# A minibinder at the surface of a Corynebacterium ribonuclease

The target was a ribonuclease from Corynebacterium.

Target sequence: MSHGPSGSSASNDGDSTNRRTPAFPLLSAITLITMLAIGYSALHDDGVRECGPRQVPEEAFSLIDDIHSNSPLPYPATDGGHFGNYENELPQEHSNYYREYTVPTPGRTGRGERRLVTGGGTPQDPDVYYYTWDHYESFCEIPESDVE

Starting binder: MFVLAMNDKELEKEANKIIKKVKKNGEMPEDSQITLSMMYLVAKQFGNKKLAKKIYDVHADYLTHDEYVFAMKAAQEKLLKELEELEKEEEEQ

Predicted structure:
């Protein structure tokens, strides 16, 4: 009668996180991050289209009225602040040409994604008005006839 | 903090800690702006849409656009530096 040697092996299979080749996924991530940044800047060329008839909410026109009348603005900590246009989403102008404002979104507790960017003129009477509903991802220009 | 070394759960945990402090204090200091932007970019790479959306909303609530653009650029630069450090460690082994 032969008995094989009794061996007790470790009880658990390993459950280690495997990080054998992080350089390939990490390089891909950095390349993607860099390409997104470069492409984002390059894709924001000139040619801002006019806003469509219903693309600008009534809250934006109420904000414009408040700007013209120098009334209290909805988000005083940020309203009327400098907008650098560093992504070149709008026409290139001197560094103090643009100002940004938050357009209220009814029912939201935070500032949301709606913005107005004004340019030129005076703070109360800008030359141009741009609207974004998607937090600076796209703009349309509010027609001059709509803001007179 | 080495954001590229975090797994998805660590990323969520650390981002939520910063977000909680920002909401408690009512402001987002520059270090938090940059660190959350790094976590946003990595969350997008992981496909963690819920965390990416959460960070995006906090940025929209607390930052001017100039601050957002600066923080995102600084975050990309810091992530590149983290990657370079990881590559150096691998080449030395």
């Amino acid at each position: 009668m032969s008995h094989g040697p009794s061996g007790s092996s470790a009880s658990n299979d390993g459950d280690s996180t495997n990080r054998r080749t992080p350089a390939f996924p990490l390089l891909s991530a950095i390349t993607l991050i860099t390409m997104l940044a470069i492409g984002y800047s390059a894709l924001h060329d000139d040619g801002v289209r006019e806003c469509g008839p219903r693309q600008v909410p009534e809250e934006a026109f109420s904000l414009i009225d408040d700007i013209h009348s120098n009334s209290p603005l909805p988000y005083p900590a940020t309203d009327g602040g400098h907008f650098g246009n560093y992504e070149n989403e709008l026409p290139q102008e001197h560094s103090n040409y643009y100002r940004e404002y938050t357009v209220p979104t009814p029912g939201r507790t935070g500032r949301g994604e709606r913005r107005l960017v004004t340019g030129g003129g005076t703070p109360q009477d800008p030359d141009v008005y741009y609207y974004t509903w998607d937090h600076y991802e796209s703009f349309c220009e509010i027609p001059e006839s709509d803001v007179e | 903090m080495f954001v590229l070394a975090m797994n998805d759960k660590e990323l969520e945990k650390e981002a939520n800690k910063i977000i909680k402090k920002v909401k408690k204090n009512g402001e987002m200091p520059e270090d938090s702006q940059i660190t959350l932007s790094m976590m946003y970019l990595v969350a997008k790479q992981f496909g963690n849409k819920k965390l990416a959306k959460k960070i995006y909303d906090v940025h929209a609530d607390y930052l001017t656009h100039d601050e957002y653009v600066f923080a995102m650029k600084a975050a990309q630069e810091k992530l590149l530096k983290e990657l370079e450090e990881l590559e150096k460690e691998e080449e030395e082994q």

All structures and outcomes described here were predicted by computation, and none was measured in an experiment.

## Helix 3 and the neighbouring helix 4

The first mutant combined p.Tyr56Ser and p.Glu87Val in the binder and ranked far lower than the starting design. Tyr56, on binder helix 3, had rested against target Glu113 and His135, whereas binder Glu87, on helix 4, had no regular partner. Losing the aromatic ring may have mattered, but the mutant could not be placed reliably on the target, and neither swap was isolated.

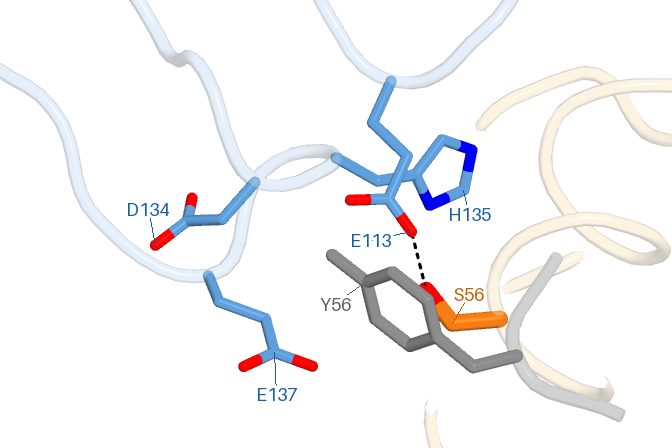
The p.Tyr56Ser swap, with the old side chain gray, the new one orange, and target Glu113, Asp134, His135 and Glu137 blue. Throughout, dashed lines are the polar contacts of just the one model drawn; the discussion ignores those that don't recur across predictions.

On its own, p.Tyr56Trp also ranked far lower, and no dependable binding arrangement emerged. Aromatic character was evidently not enough, perhaps because the larger indole fitted poorly where tyrosine had met target Glu113 and His135.

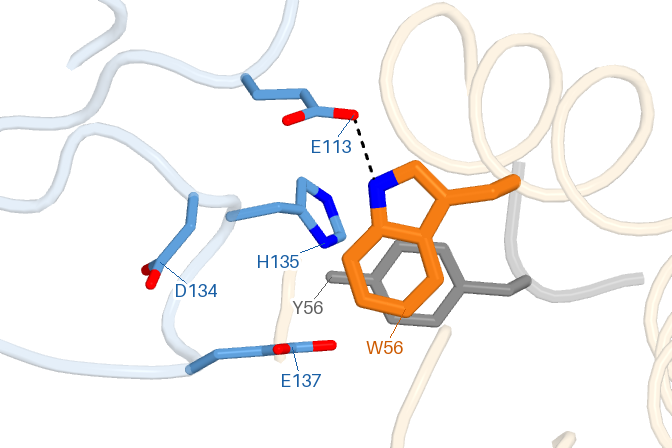
The p.Tyr56Trp swap beside target Glu113, Asp134, His135 and Glu137.

Pairing p.Ala5Met with p.Ala60Met gave another much lower rank and an uncertain complex. Binder Ala5 lay in a loop without lasting target contact. Ala60, on helix 3, sat against target His135 while its backbone hydrogen-bonded to target Arg111 and Arg115. Methionine may have crowded this close approach.

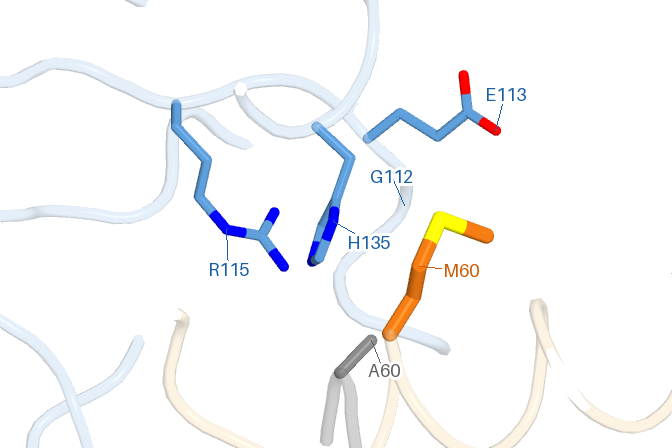
The p.Ala60Met swap among target Gly112, Glu113, Arg115 and His135.

The p.Lys73Arg mutant ranked higher and became the working design. The lysine on helix 4 had found no consistent partner, but arginine hydrogen-bonded to the backbone of target Tyr86. Its longer side chain and broad guanidinium group probably made that carbonyl easier to reach.

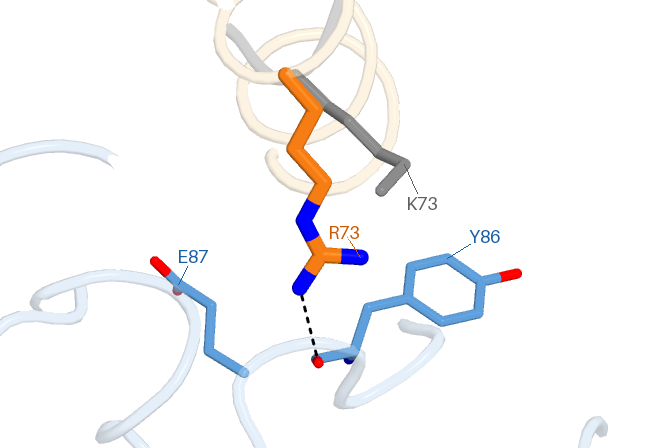
The p.Lys73Arg swap near target Tyr86 and Glu87.

Against this new working design, p.Tyr56Arg ranked lower. Arginine preserved the packing with target His135 and added salt bridges to target Glu113 and Glu137. The binder also moved, bringing its Tyr68 onto target His135 and taking its Thr64 off target Thr78. That rearrangement may have outweighed the favorable charge pairing.

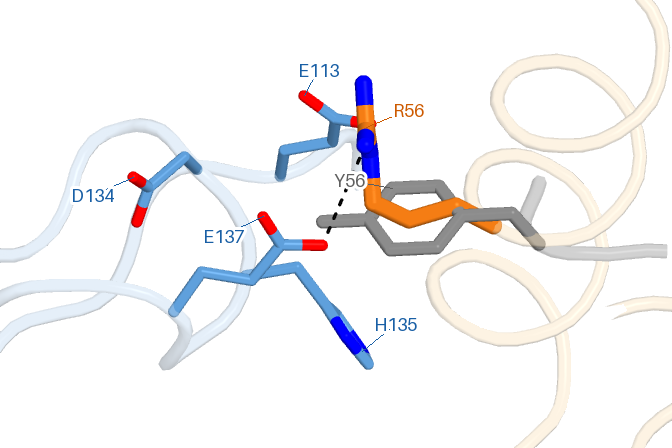
The p.Tyr56Arg swap with target Glu113, Asp134, His135 and Glu137.

A lower rank likewise followed p.Asp57Ser. On helix 3, an aspartate near the similarly charged target Glu113 gave way to a serine that hydrogen-bonded to target Arg108. As the binder resettled, its Tyr56 bonded to target Glu137 and the Asp134 backbone, and its Asp61 formed a salt bridge with target Arg108. These apparent gains did not explain the result.

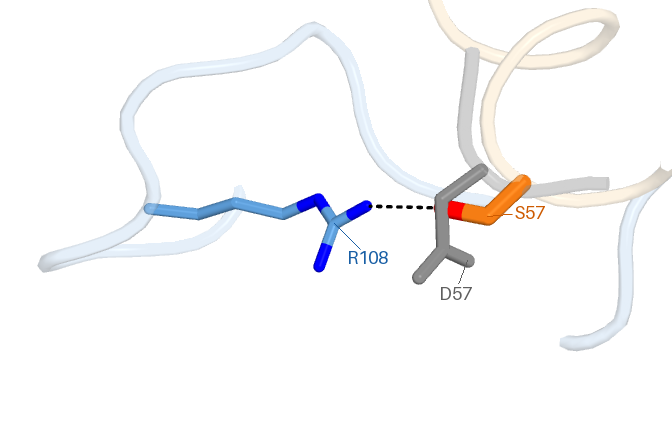
The p.Asp57Ser swap next to target Arg108.

## Around the turn into helix 4

With p.Asp66Met and p.Gln93Leu, the binder ranked far lower and had no trustworthy placement. Its terminal Gln93 had only grazed target Ser16 and Arg19. Asp66, early in helix 4, had hydrogen-bonded to target His82 and the Gly84 backbone while nestling against target His82, Phe83 and Tyr86. Methionine could not reproduce that carboxylate chemistry, making it the likelier cause.

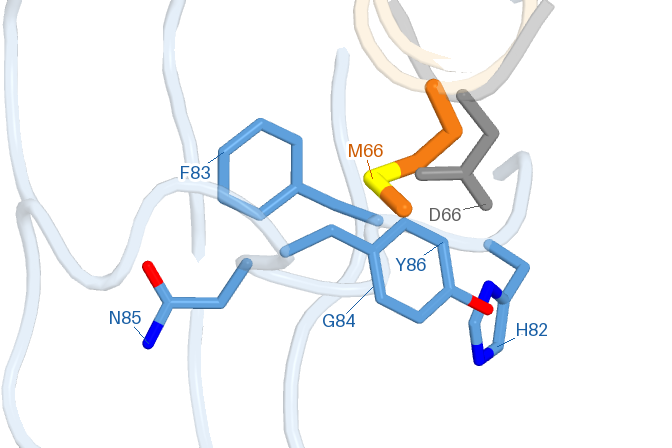
The p.Asp66Met swap laid onto the earlier design's pose, with target His82, Phe83, Gly84, Asn85 and Tyr86.

Together, p.His59Leu and p.His65Gly ranked higher, and both entered the working design. Leu59 brushed target His135 from a previously unengaged position on helix 3. On helix 4, Gly65 gave up the histidine's packing with target Phe83 and Tyr136 and its hydrogen bond to target Glu87. Its backbone kept the bond to target Glu100 and gained one to Tyr136.

The binder shifted too: its Tyr56 engaged target Glu113 and the Asp134 backbone, its Asp57 backbone bonded to target Arg108, and its Ala60 lost the bond to target Arg111. Removing bulk may have let the main chain sit closer, although the two swaps could not be credited separately.

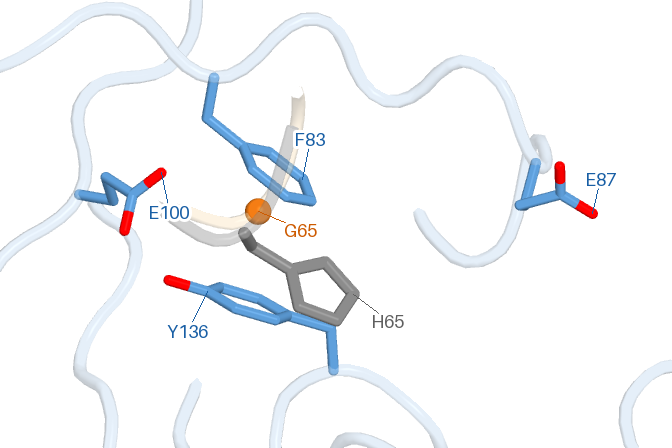
The p.His65Gly swap amid target Phe83, Glu87, Glu100 and Tyr136.

## The first two helices and the far end of helix 4

The helix 2 pair p.Tyr40Gln and p.Leu41Ser ranked far lower, leaving the mode of binding unresolved. Binder Tyr40 had made no persistent contact, and Leu41 had only skimmed target Leu36, so the interface offered little explanation. Two smaller, polar residues might have disturbed the binder's own packing.

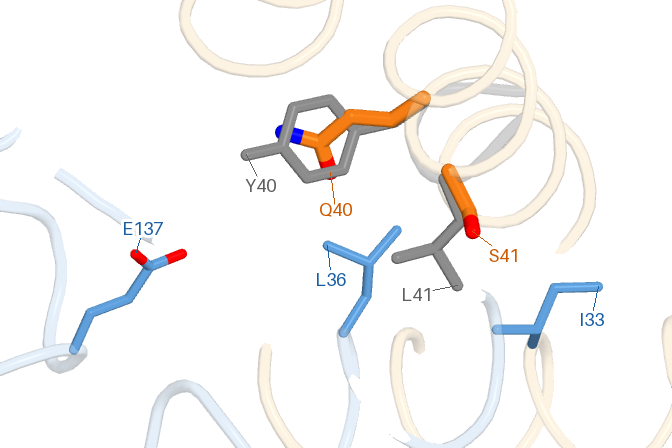
The p.Leu41Ser and p.Tyr40Gln swaps laid onto the earlier design's pose, with target Ile33, Leu36 and Glu137.

The rank was essentially unchanged by p.Asp8Gly, which was not kept. Although the binder moved, neither residue at this helix 1 position held on to the target.

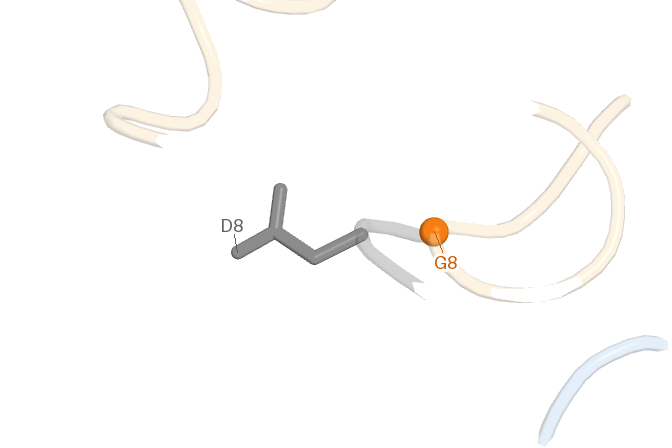
The p.Asp8Gly swap, with no target residue near enough to draw.

A mutant carrying p.Asn7Trp, p.Leu83Ile and p.Glu90Pro ranked much lower. Trp7, in a binder loop, just reached target Arg20. On helix 4, Ile83 retained leucine's contacts with target Ala29 and Ile30 but traded Leu26 for Ile33, and Pro90 lost glutamate's packing against the same target Leu26. Proline may also have distorted the helix, but no single cause was established.

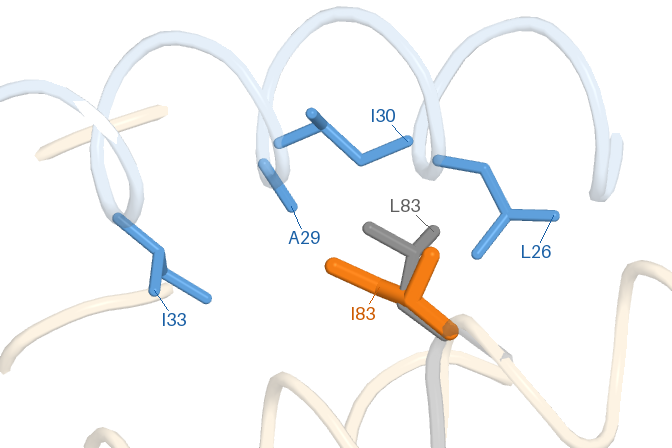
The p.Leu83Ile swap facing target Leu26, Ala29, Ile30 and Ile33.

## The loops and helix 3

Combining p.Ala5Trp, p.Tyr56Asn and p.Leu63His sent the rank far lower. Binder Trp5 lay against target Arg20 and Pro22, where alanine had only brushed Thr21. Asn56 kept the bond to the target Asp134 backbone but lost hold of target Glu113. In the loop after helix 3, the Leu63 backbone had bonded to target Arg111, Arg115 and His135, whereas His63 retained only Arg111.

Nearby binder residues Asp61, Thr64 and Gly65 also lost contacts. New links from binder Tyr40 to target Glu137 and from binder Lys53 to target Glu113 apparently did not offset the losses around the loop.

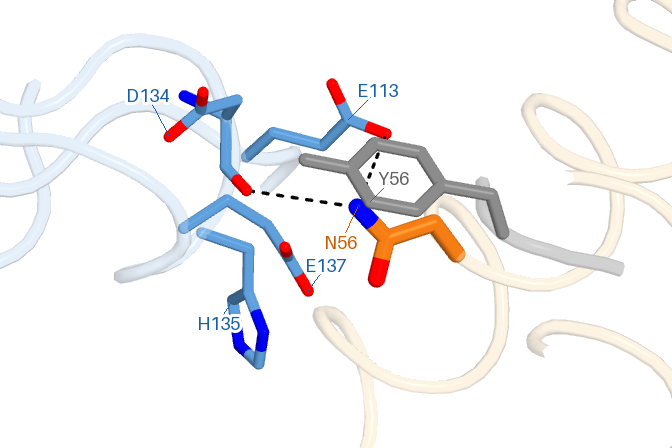
The p.Tyr56Asn swap alongside target Glu113, Asp134, His135 and Glu137.

The mutant with p.Ala5Gln and p.Glu89Tyr ranked about level with the working design and was set aside. Binder position 5 lost its faint touch on target Thr21, and position 89, on helix 4, remained unengaged.

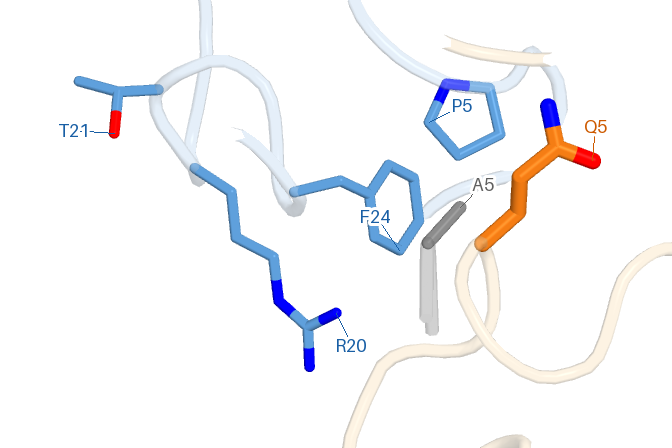
The p.Ala5Gln swap with target Pro5, Arg20, Thr21 and Phe24.

Introducing p.Asp57Glu, p.Leu63Asn and p.Val69Asn produced a far lower rank and no credible docking. Binder Asp57 had bonded to target Arg108, and Leu63 to target Arg111, Arg115 and His135, all through the binder backbone. Val69, on helix 4, had leaned on target Glu87. Polar replacements for leucine and valine may have unsettled the local shape behind those contacts.

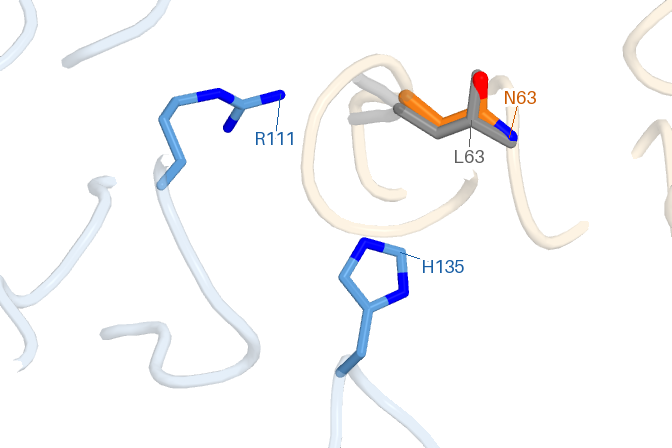
The p.Leu63Asn swap near target Arg111 and His135.

The combination of p.Tyr40Lys, p.Tyr56Lys and p.Asp57Ser ranked higher and became the working design. Both lysines formed salt bridges with target Glu137, drawing binder position 40 into the interface. Lys56 gave up tyrosine's hydrogen bonds but lay along target Glu113 and Glu137. Ser57 bonded to target Arg108 in place of the earlier backbone link, while binder Asp61 lost its own backbone bond to target Arg111.

Adding positive charge and removing an acid plausibly suited this acidic patch. Yet Ser57 alone and Arg56 alone had each ranked lower in an earlier working design, so any benefit seemed to depend on the accompanying residues.

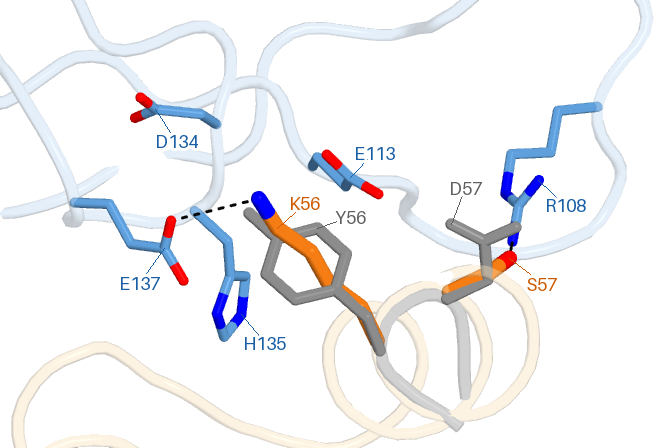
The p.Tyr56Lys and p.Asp57Ser swaps with target Arg108, Glu113, Asp134, His135 and Glu137.

## The periphery and the face of helix 4

With p.Ser32Ala, the rank hardly moved and the working design stood. Neither side chain at this helix 2 position made a sustained contact with the target.

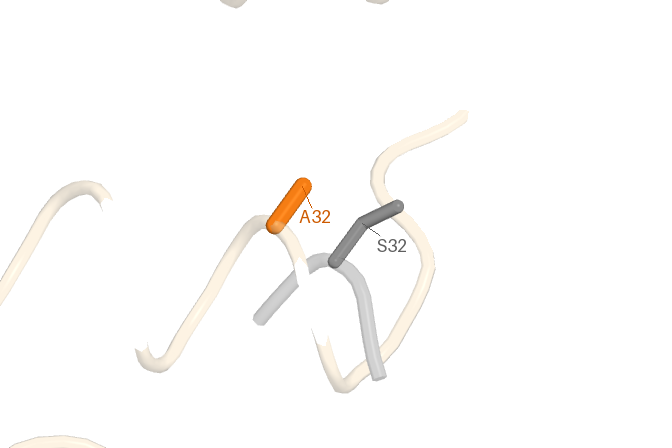
The p.Ser32Ala swap, with no target residue within drawing range.

The swaps p.Leu4Phe, p.Leu86Ile and p.Gln93Met together ranked about the same and were not retained. The binder's terminal loops lost glancing contacts, from Leu4 to target Pro22 and Phe24 and from Gln93 to target Arg19. Position 86, on helix 4, stopped packing against target Pro22. These outlying contacts therefore seemed to contribute little.

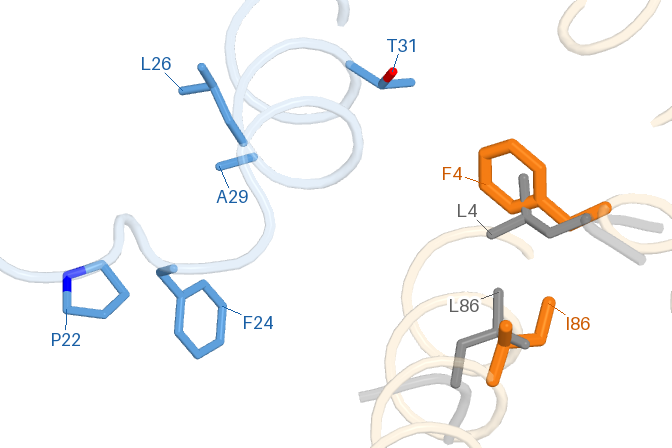
The p.Leu4Phe and p.Leu86Ile swaps with target Pro22, Phe24, Leu26, Ala29 and Thr31.

A mutant bearing p.Leu63Phe, p.Val69Phe and p.Leu83Val ranked lower. Binder Phe63 preserved the loop's backbone bonds, and Phe69 touched target Tyr86 as well as Glu87. However, binder Arg73 lost its hydrogen bond and salt bridge to those same residues, and the shorter Val83 no longer reached target Leu26 and Ile30. Crowding by the ring at position 69, lost hydrophobic packing, or both could have been responsible.

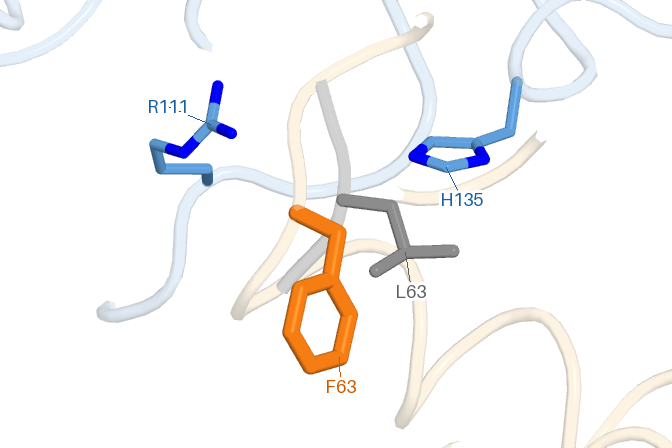
The p.Leu63Phe swap beside target Arg111 and His135.

## The interface as a whole

The best design carried p.Tyr40Lys, p.Tyr56Lys, p.Asp57Ser, p.His59Leu, p.His65Gly and p.Lys73Arg. It ranked far higher than the starting design, and its interface was predicted with confidence.

Final binder: MFVLAMNDKELEKEANKIIKKVKKNGEMPEDSQITLSMMKLVAKQFGNKKLAKKIKSVLADYLTGDEYVFAMRAAQEKLLKELEELEKEEEEQ

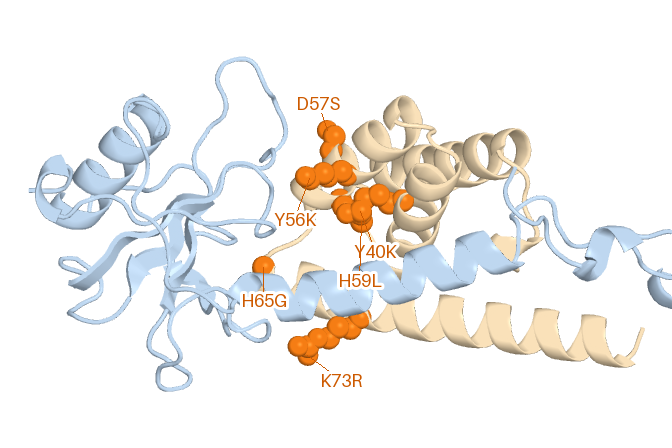
The final complex, with the target pale blue, the binder pale orange, and side chains that differ from the start as orange spheres.

The predictions favored a binder whose backbone at positions 60, 63 and 65 could hydrogen-bond to target Glu100, Arg111, Arg115, His135 and Tyr136, with small residues at 60 and 65 and leucine at 63. On binder helix 4, they favored Asp66 for target His82 and Gly84, a compact Val69, and Arg73 for target Tyr86 and Glu87. That arginine was the only improvement traced to a single swap.

Binder Lys40 and Lys56 facing target Glu137, with Ser57 beside target Arg108, were favored as a set. Nonpolar binder residues, including Leu41, Leu80 and Leu83, covered the target's hydrophobic stretch from Leu26 to Leu36.

The predictions argued against tryptophan or a lone arginine swap at binder position 56. Less directly, because the swaps came in groups, they discouraged bulk at 60 or 69, loss of the carboxylate at 66, polar residues at 41, 63 or 69, a shorter side chain at 83, and proline within helix 4.